Editing a Helical Minibinder Against Archease

The target was archease from Actinomycetota, possibly a single domain of the full protein.

Target sequence: MIRYEAIEHTADAGIRAYGSSLAGVFENCALGMMSLMIEAEGVEQRERVRIEAGGIDLEALLVAWLSEILFRVEAEGWAFGDFQVDEISDTSVSGSGIGERLDPEKHGVKMEIKAATYHMLEVGEKDGHWSAQVIFDV

The site combined a helical face, running from A60 to E76 of the target, with neighboring strands and loops that included K114 through H119 and D137. It offered nonpolar and aromatic surfaces, exposed backbone and several acidic side chains. The starting binder, 69 residues long, was modelled with both of its helices against this site.

Starting binder: MDERERLERAARFFRRQKRRFRRKLRDAEGEGDDPDAREERRHLRRNIRHDEFMYRLYLAKLREYLAEQ

This is the structural model for those sequences.
Amino acid sequence: MIRYEAIEHTADAGIRAYGSSLAGVFENCALGMMSLMIEAEGVEQRERVRIEAGGIDLEALLVAWLSEILFRVEAEGWAFGDFQVDEISDTSVSGSGIGERLDPEKHGVKMEIKAATYHMLEVGEKDGHWSAQVIFDV
Amino acid sequence: MDERERLERAARFFRRQKRRFRRKLRDAEGEGDDPDAREERRHLRRNIRHDEFMYRLYLAKLREYLAEQ
């Protein structure tokens, strides 16, 4: 099963992510978001940064999860090459981003993502397979 | 970066997002009442509420931090 794929529609950028669990699809959606922004495969796994979020439902939770990651990237200068969710429910998530401080020459900046949006947002399970879809404001 | 600066930057980050979505919502309010236009305004409002909540959360964290110093 592929972990994620880019969505190209009009001027918007987005990700559709897949997983065999809710934790997995959150991890893969975060990795997909990073891969739109940088060459994430070149990020060394030097440090673990704790990331926690809450939401009233799964949609709000996904947006909150991605928003905390974006904050760490933009405001704290992190580049993440992997994510690990330790605990997740319908309304809370805790885990980590794994990576290093951003080096634009090493990591290859692709695009700026300004926000995760509720536009065409999906997160759910069918027949034991989880998927999520998020469109970003760029 | 120290904790005060981190909390201040977080609040500003979500405030900027909120302002950006507010501008998009203002632009979208001139686009009529077909179902697609109404749905666009609906999720812009959801994003605005999300960012307002996060802004207030980080301001509260900042106030708590300063009170402990």
């Amino acid at each position: 099963m592929i972990r994620y794929e880019a969505i190209e529609h009009t001027a918007d950028a987005g990700i559709r992510a897949y997983g065999s669990s809710l934790a997995g699809v959150f991890e893969n959606c975060a990795l997909g978001m990073m891969s739109l922004m940088i060459e994430a495969e070149g990020v060394e796994q030097r440090e673990r940064v704790r990331i926690e979020a809450g939401g009233i439902d799964l949609e709000a939770l996904l947006v909150a999860w991605l928003s905390e990651i974006l904050f760490r990237v933009e405001a704290e200068g992190w580049a993440f090459g992997d994510f690990q969710v330790d605990e997740i429910s319908d309304t809370s998530v805790s885990g980590s981003g794994i990576g290093e401080r951003l080096d634009p020459e090493k990591h290859g900046v692709k695009m700026e993502i300004k926000a995760a949006t509720y536009h065409m947002l999906e997160v759910g399970e069918k027949d034991g397979h989880w998927s999520a879809q998020v469109i970003f404001d760029v | 970066m120290d904790e005060r600066e981190r909390l201040e930057r977080a609040a500003r980050f979500f405030r900027r997002q909120k302002r950006r979505f507010r501008r998009k919502l203002r632009d979208a309010e001139g686009e009529g009442d077909d179902p697609d236009a109404r749905e666009e305004r609906r999720h812009l409002r959801r994003n605005i509420r999300h960012d307002e909540f996060m802004y207030r959360l980080y301001l509260a964290k900042l106030r708590e931090y300063l009170a402990e110093q």

None of these binders was made or assayed, and all structures and effects on binding are computed predictions. Each mutant was built from the best design so far and compared with it. Edits always refer to the binder, and target residues are identified as such.

1. The first mutant combined Q17M, F21H and R46M. In the first helix, Q17 had rested on target A115, and F21 on target A115, T117 and D137. In the second, R46 had formed a salt bridge with target E59 and lain against target Y118. The result was a large predicted loss, and the starting design was retained. The mutant could not be placed reliably on the target. Exchanging a phenyl ring for a more polar imidazole may have hurt, but no single edit could be blamed.

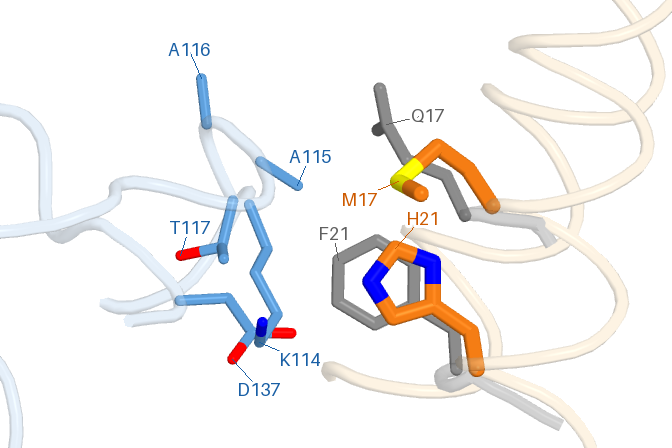
F21H and Q17M near target K114 through T117 and D137, with old side chains in gray, new ones in orange and target residues in blue. In every panel, a dashed line is a polar contact in that particular model; the text counts only contacts that most of the models share.

2. F13Y, K24E and Y58L were introduced together. Binder F13 had packed against target L70, F71 and E74, K24 had paired with target D137, and Y58, in the second helix, had donated a hydrogen bond to target E68. Predicted binding fell sharply, and the edits were dropped. No dependable pose emerged. K24E would have put an acid beside an acid, and Y58L removed a hydrogen-bond donor, so either was a plausible contributor.

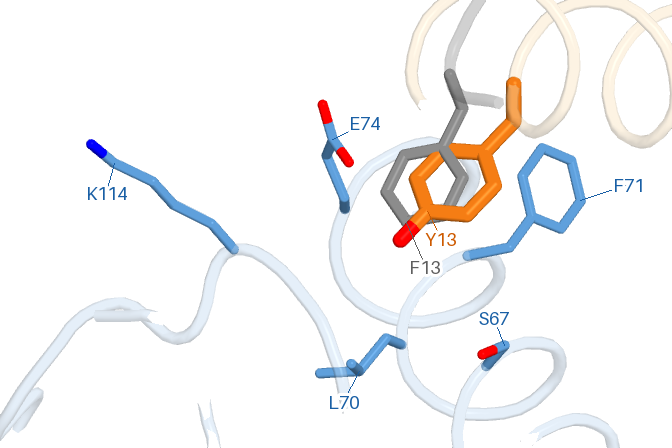
F13Y with target S67, L70, F71, E74 and K114.

3. N47L altered the second helix, where the asparagine had hydrogen-bonded to the backbone of target A116 and Y118 while packing against target T117 and Y118. This edit alone produced a large predicted loss and was rejected. Leucine preserved the packing but could not make the hydrogen bonds. Binder R46 gained a salt bridge to target D57, while binder R20 and F21 lost some contacts. The likely cost was covering polar backbone groups without giving them a partner.

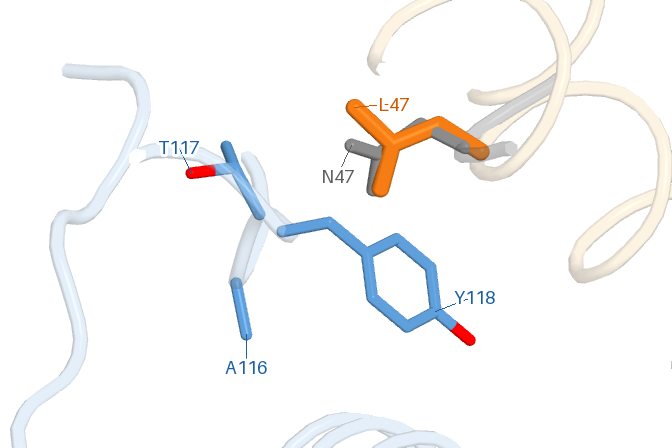
N47L beside target A116, T117 and Y118.

4. F14Y added a hydroxyl to a first-helix ring that had rested on target S67. A predicted gain followed, and this mutant became the best design so far. Tyrosine kept the S67 contact and formed a hydrogen bond to target E68, while binder R6 came to lie against target F71. The hydroxyl probably helped in this setting by reaching a nearby acceptor without sacrificing the ring's packing.

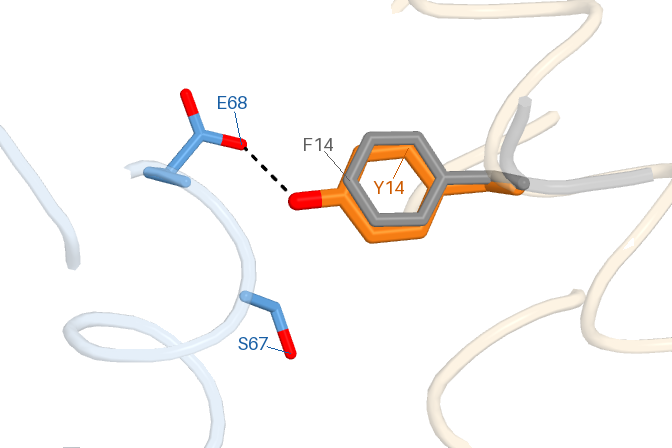
F14Y next to target S67 and E68.

5. R16Q was paired with N47M. Binder R16 had formed a salt bridge with target E74, and N47 had bonded to the backbone of target A116 and Y118. The pair brought a large predicted loss and was discarded. Q16 found no stable partner, and M47 packed against target T117 and Y118 without hydrogen bonding. The resemblance to mutant 3 suggested that the missing asparagine amide was again costly, although the broken salt bridge may have added to the loss.

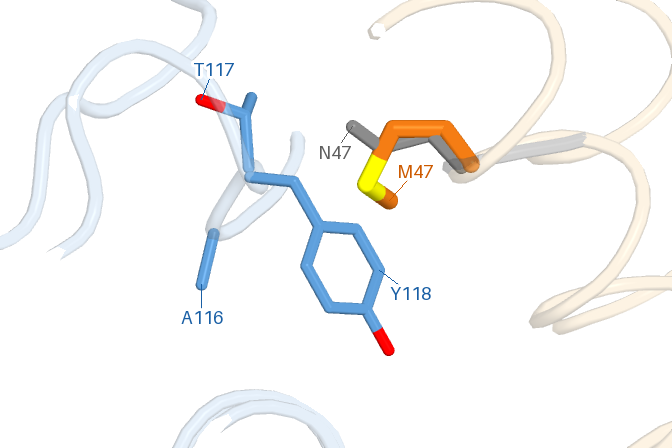
N47M alongside target A116, T117 and Y118.

6. This mutant carried A10W, R46D and N47L. In the first helix, A10 had touched target F71. Binder R46 had engaged target E59 and Y118, and N47 the backbone of target A116 and Y118. The predicted loss was large, so none of the edits was kept. The complex had no trustworthy pose. N47L had already been damaging alone; tryptophan might also have crowded target F71, and aspartate might have repelled target E59.

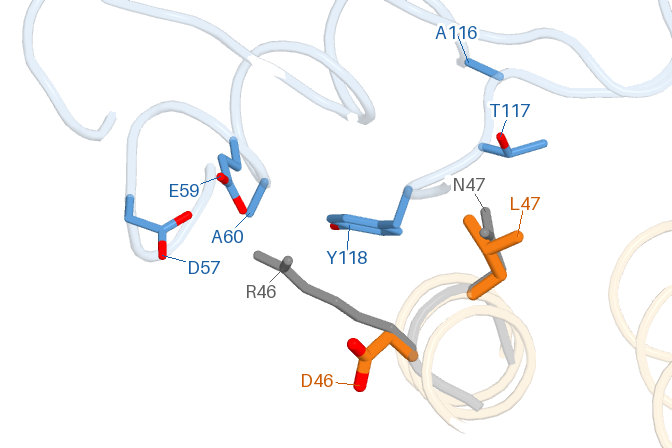
R46D and N47L, overlaid on the earlier design's pose, with target D57, E59, A60 and A116 through Y118.

7. A10G and H50V shortened a side chain in each helix. Binder A10 had contacted target F71, while H50 had packed against target V63, A64 and Y118 and hydrogen-bonded to the last of these. Together they gave a predicted gain, and both were carried forward. G10 only grazed target F71. V50 gave up the hydrogen bond but kept the packing and extended it to target A60, and binder Y14 engaged target E68 more fully. A smaller, nonpolar residue may have suited this largely hydrophobic patch better than histidine, but neither edit was tested separately.

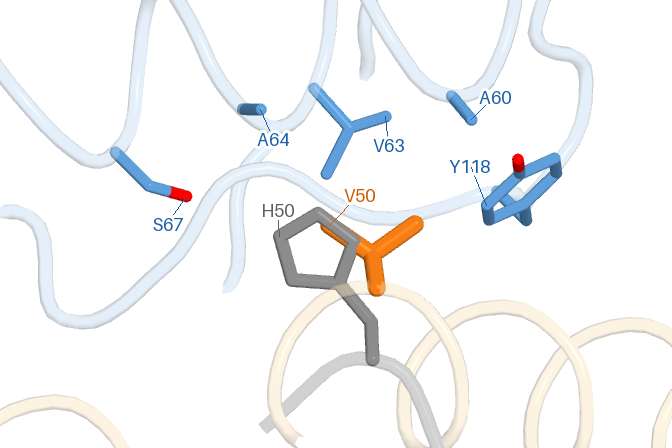
H50V among target A60, V63, A64, S67 and Y118.

8. L59V changed a second-helix residue that had made no lasting contact with the target. Predicted binding was essentially unchanged, and the leucine stayed. Valine also remained out of contact, which probably explained why the exchange mattered so little.

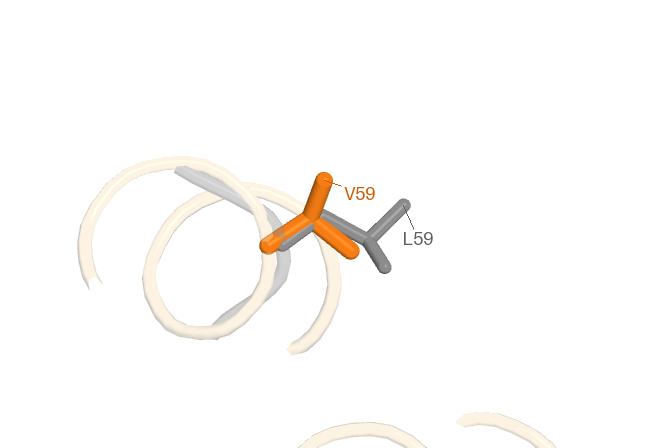
L59V, with no target residue near enough to be drawn.

9. V50A trimmed the valine that had lain against target A60, V63, A64 and Y118. There was no appreciable predicted gain or loss, and V50 was retained. Alanine merely brushed target Y118, while small contacts elsewhere came and went. Valine's packing thus seemed dispensable, suggesting that mutant 7 owed more to removing the histidine, or to A10G, than to filling this patch.

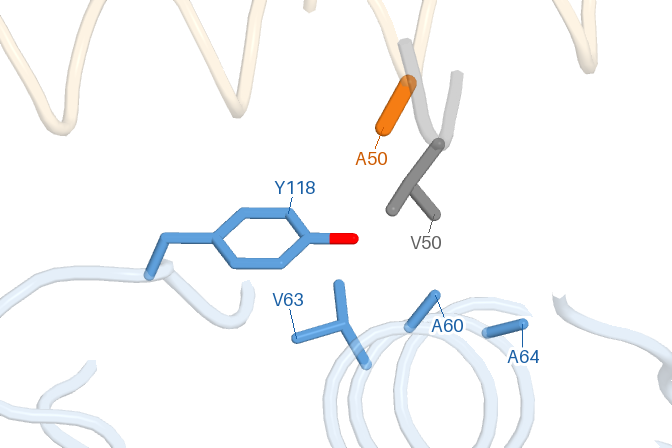
V50A facing target A60, V63, A64 and Y118.

10. R9A, R20N and H43N were made together. In the first helix, R9 had touched target F71 and bonded to the backbone of target A75, while R20 had paired with target D137 but also lain against the positively charged target K114. In the second, H43 had contacted target Y118 and H119. The mutant showed a predicted gain and became the best design so far. A9 still touched target F71, N43 kept only target Y118, and N20 had no steady partner. Binder R46 also lost its salt bridge to target E59. These sparser contacts did not explain the gain, though relief of repulsion from target K114 was one possibility.

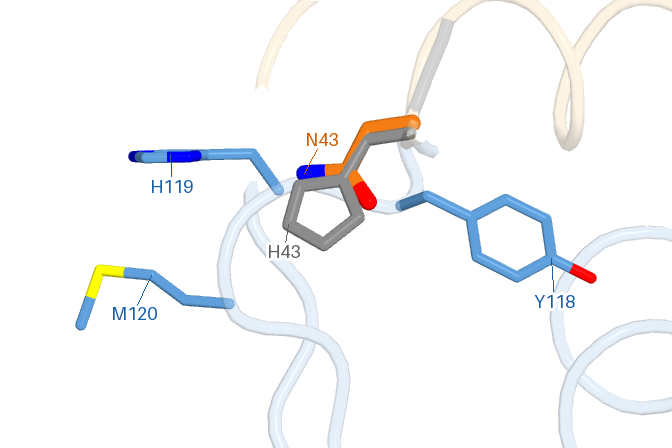
H43N near target Y118, H119 and M120.

11. The next edits were Y14L, N43V and M54Q. Binder Y14 had packed against target S67 and E68 and hydrogen-bonded to the latter, N43 had touched target Y118, and M54, in the second helix, had covered target A53, A64 and E68. A large predicted loss ruled out the combination. L14 scarcely reached target S67, and Q54 kept only target A64, although V43 added target H119. Binder F53 lost contact with target G54 and G55, and binder K61 lost its salt bridge to target E52. Poorer coverage around target E68 was a plausible cause.

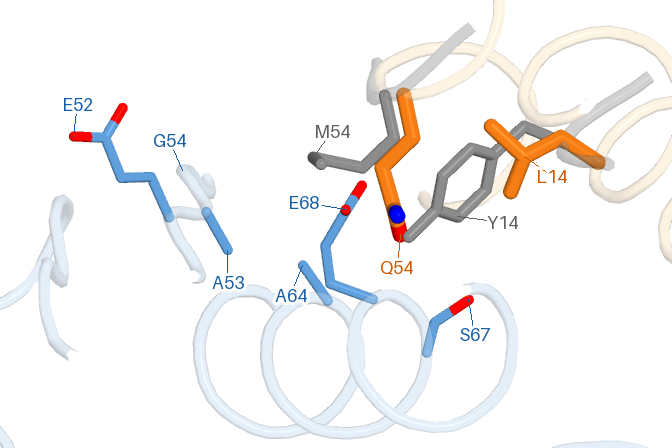
M54Q and Y14L with target E52, A53, G54, A64, S67 and E68.

12. G10E and F21L both lay in the first helix. Binder G10 had been in marginal contact with target F71, and F21 had rested on target A115 and T117. The mutant suffered a large predicted loss and was set aside. It adopted a different pose, in which neither new residue held a contact. Glutamate may have fitted poorly beside target F71, or leucine may have been an inadequate substitute for the flat ring.

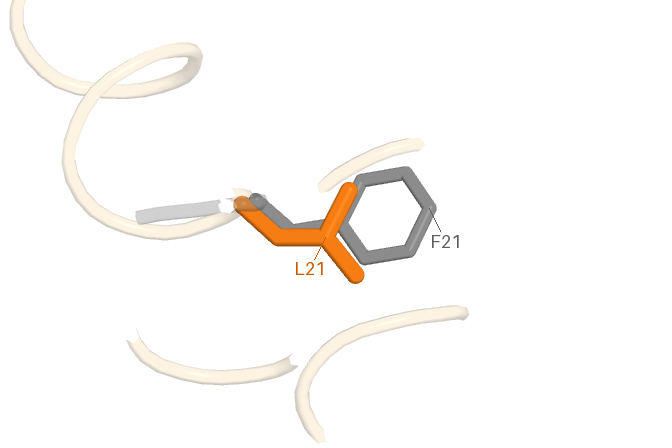
F21L, with the earlier binder overlaid on the mutant's pose and no target residue near enough to be drawn.

13. R6L accompanied Y14F. In the first helix, R6 had packed against target F71, close to the like charge of target R72, and Y14 had hydrogen-bonded to target E68. The prediction hardly moved, and neither edit was adopted. L6 packed against target F71, R72 and E76, while F14 kept only target S67. Given mutant 4, better packing and reduced repulsion at binder position 6 may have offset the missing hydroxyl. Alternatively, the hydroxyl mattered less in this background.

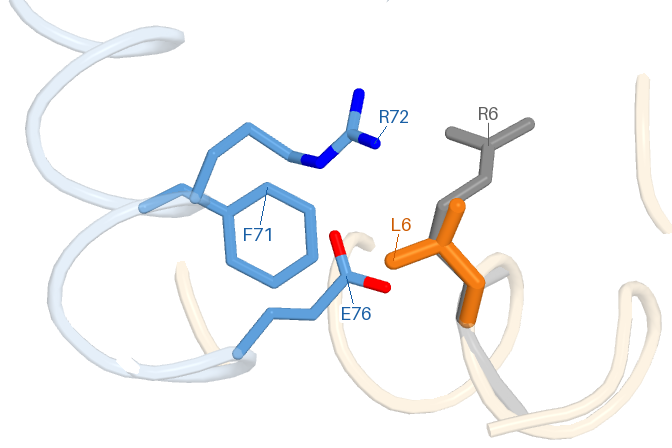
R6L beside target F71, R72 and E76.

14. N47W, F53R and Y58N all lay in the second helix. Binder N47 had bonded to the backbone of target A116 and Y118, F53 had covered target G54, G55 and I56, and Y58 had packed against target E68 and F71 while hydrogen-bonding to E68. They incurred a large predicted loss and were not kept. No pose could be assigned with confidence. Losing the asparagine amide fitted the earlier results at position 47, but removing the aromatic side chains at 53 and 58 could also have contributed.

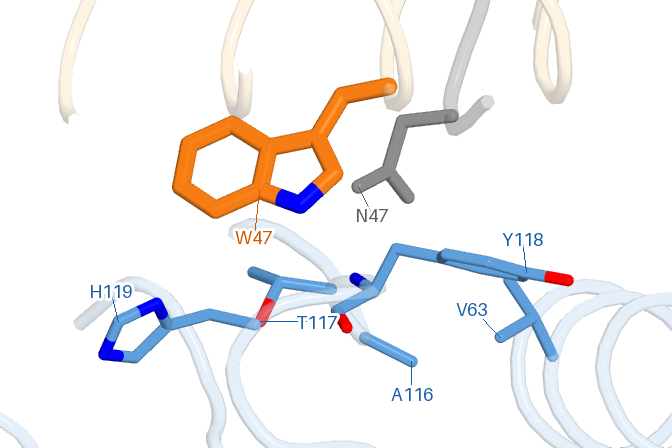
N47W with target V63 and A116 through H119.

15. R46K was combined with F53A. Binder R46 had by now touched only target Y118, and F53 had lain over target G54, G55 and I56. Predicted binding stayed about level, leaving the best design so far in place. Lysine preserved the Y118 contact, whereas binder A53 no longer reached the target, and binder V50 and M54 lost some packing. The phenyl ring apparently contributed less than its contacts suggested, unless lysine compensated for it.

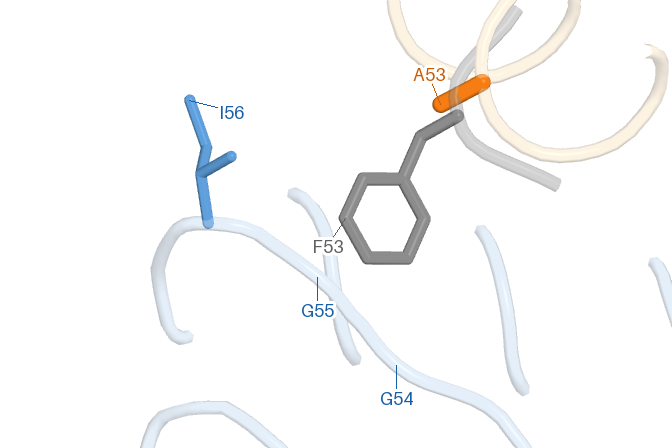
F53A opposite target G54, G55 and I56.

16. K24Q removed the charge from a first-helix residue that had formed a salt bridge with target D137. The predicted effect was neutral, and lysine was retained. Glutamine hydrogen-bonded to the same aspartate, so an uncharged donor appeared sufficient. The glutamate in mutant 2 would have offered neither a donor nor an attractive charge.

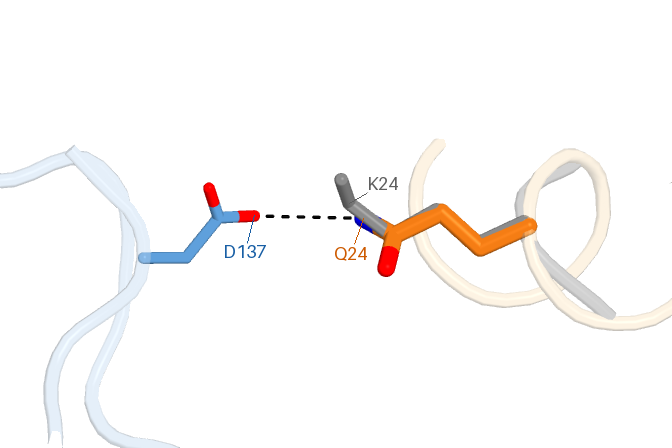
K24Q and target D137.

17. A9G, M54Q and Y58F were applied together. Binder A9 had touched target F71, M54 had packed against target A53, A64 and E68, and Y58 had contacted target E68 and F71, donating a hydrogen bond to E68. The outcome was a large predicted loss, and the edits were rejected. G9 made only faint contact with target F71, Q54 traded its packing for a hydrogen bond to target E68, and F58 kept its packing but lost its hydrogen bond. M54Q had also appeared in mutant 11, making it a suspect, though consecutive glycines at binder positions 9 and 10 could have weakened the helix.

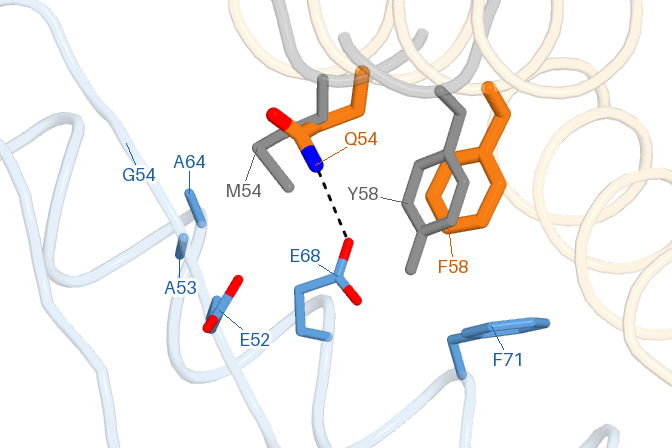
M54Q and Y58F with target E52, A53, G54, A64, E68 and F71.

The best design overall was mutant 10, which carried R9A, A10G, F14Y, R20N, H43N and H50V. It showed a large predicted gain over the starting binder, and its interface was modelled with confidence.

Final binder: MDERERLEAGARFYRRQKRNFRRKLRDAEGEGDDPDAREERRNLRRNIRVDEFMYRLYLAKLREYLAEQ

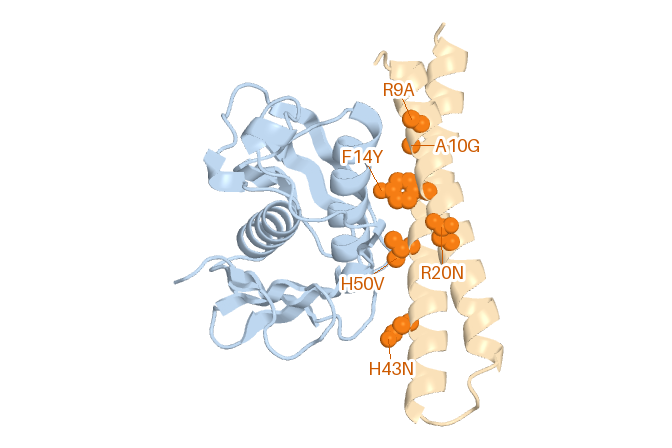
The final complex, with the target in pale blue, the binder in pale orange and side chains that differ from the start as orange spheres.

The predictions most clearly favored asparagine at binder position 47, where its amide could bond to the backbone of target A116 and Y118. Around target E68, they favored tyrosines at binder positions 14 and 58, which combined packing with hydrogen bonding, and a nonpolar methionine at 54. The best design also kept binder F13 against target L70 and F71, binder F21 against target A115 and T117, and binder R16 paired with target E74. Of these supporting positions, only 14 was tested by a single edit.

Elsewhere, the predictions favored small residues at binder positions 9 and 10, beside target F71, and accepted valine or alanine at 50. Lysine and glutamine both served at binder position 24, opposite target D137, and positions 53 and 59 appeared tolerant. They argued most firmly against hydrophobic replacements for binder N47. More tentatively, they disfavored acids facing the target's acids, bulky or charged residues at binder position 10, glutamine at 54, and loss of the aromatic rings at 14, 21 and 58.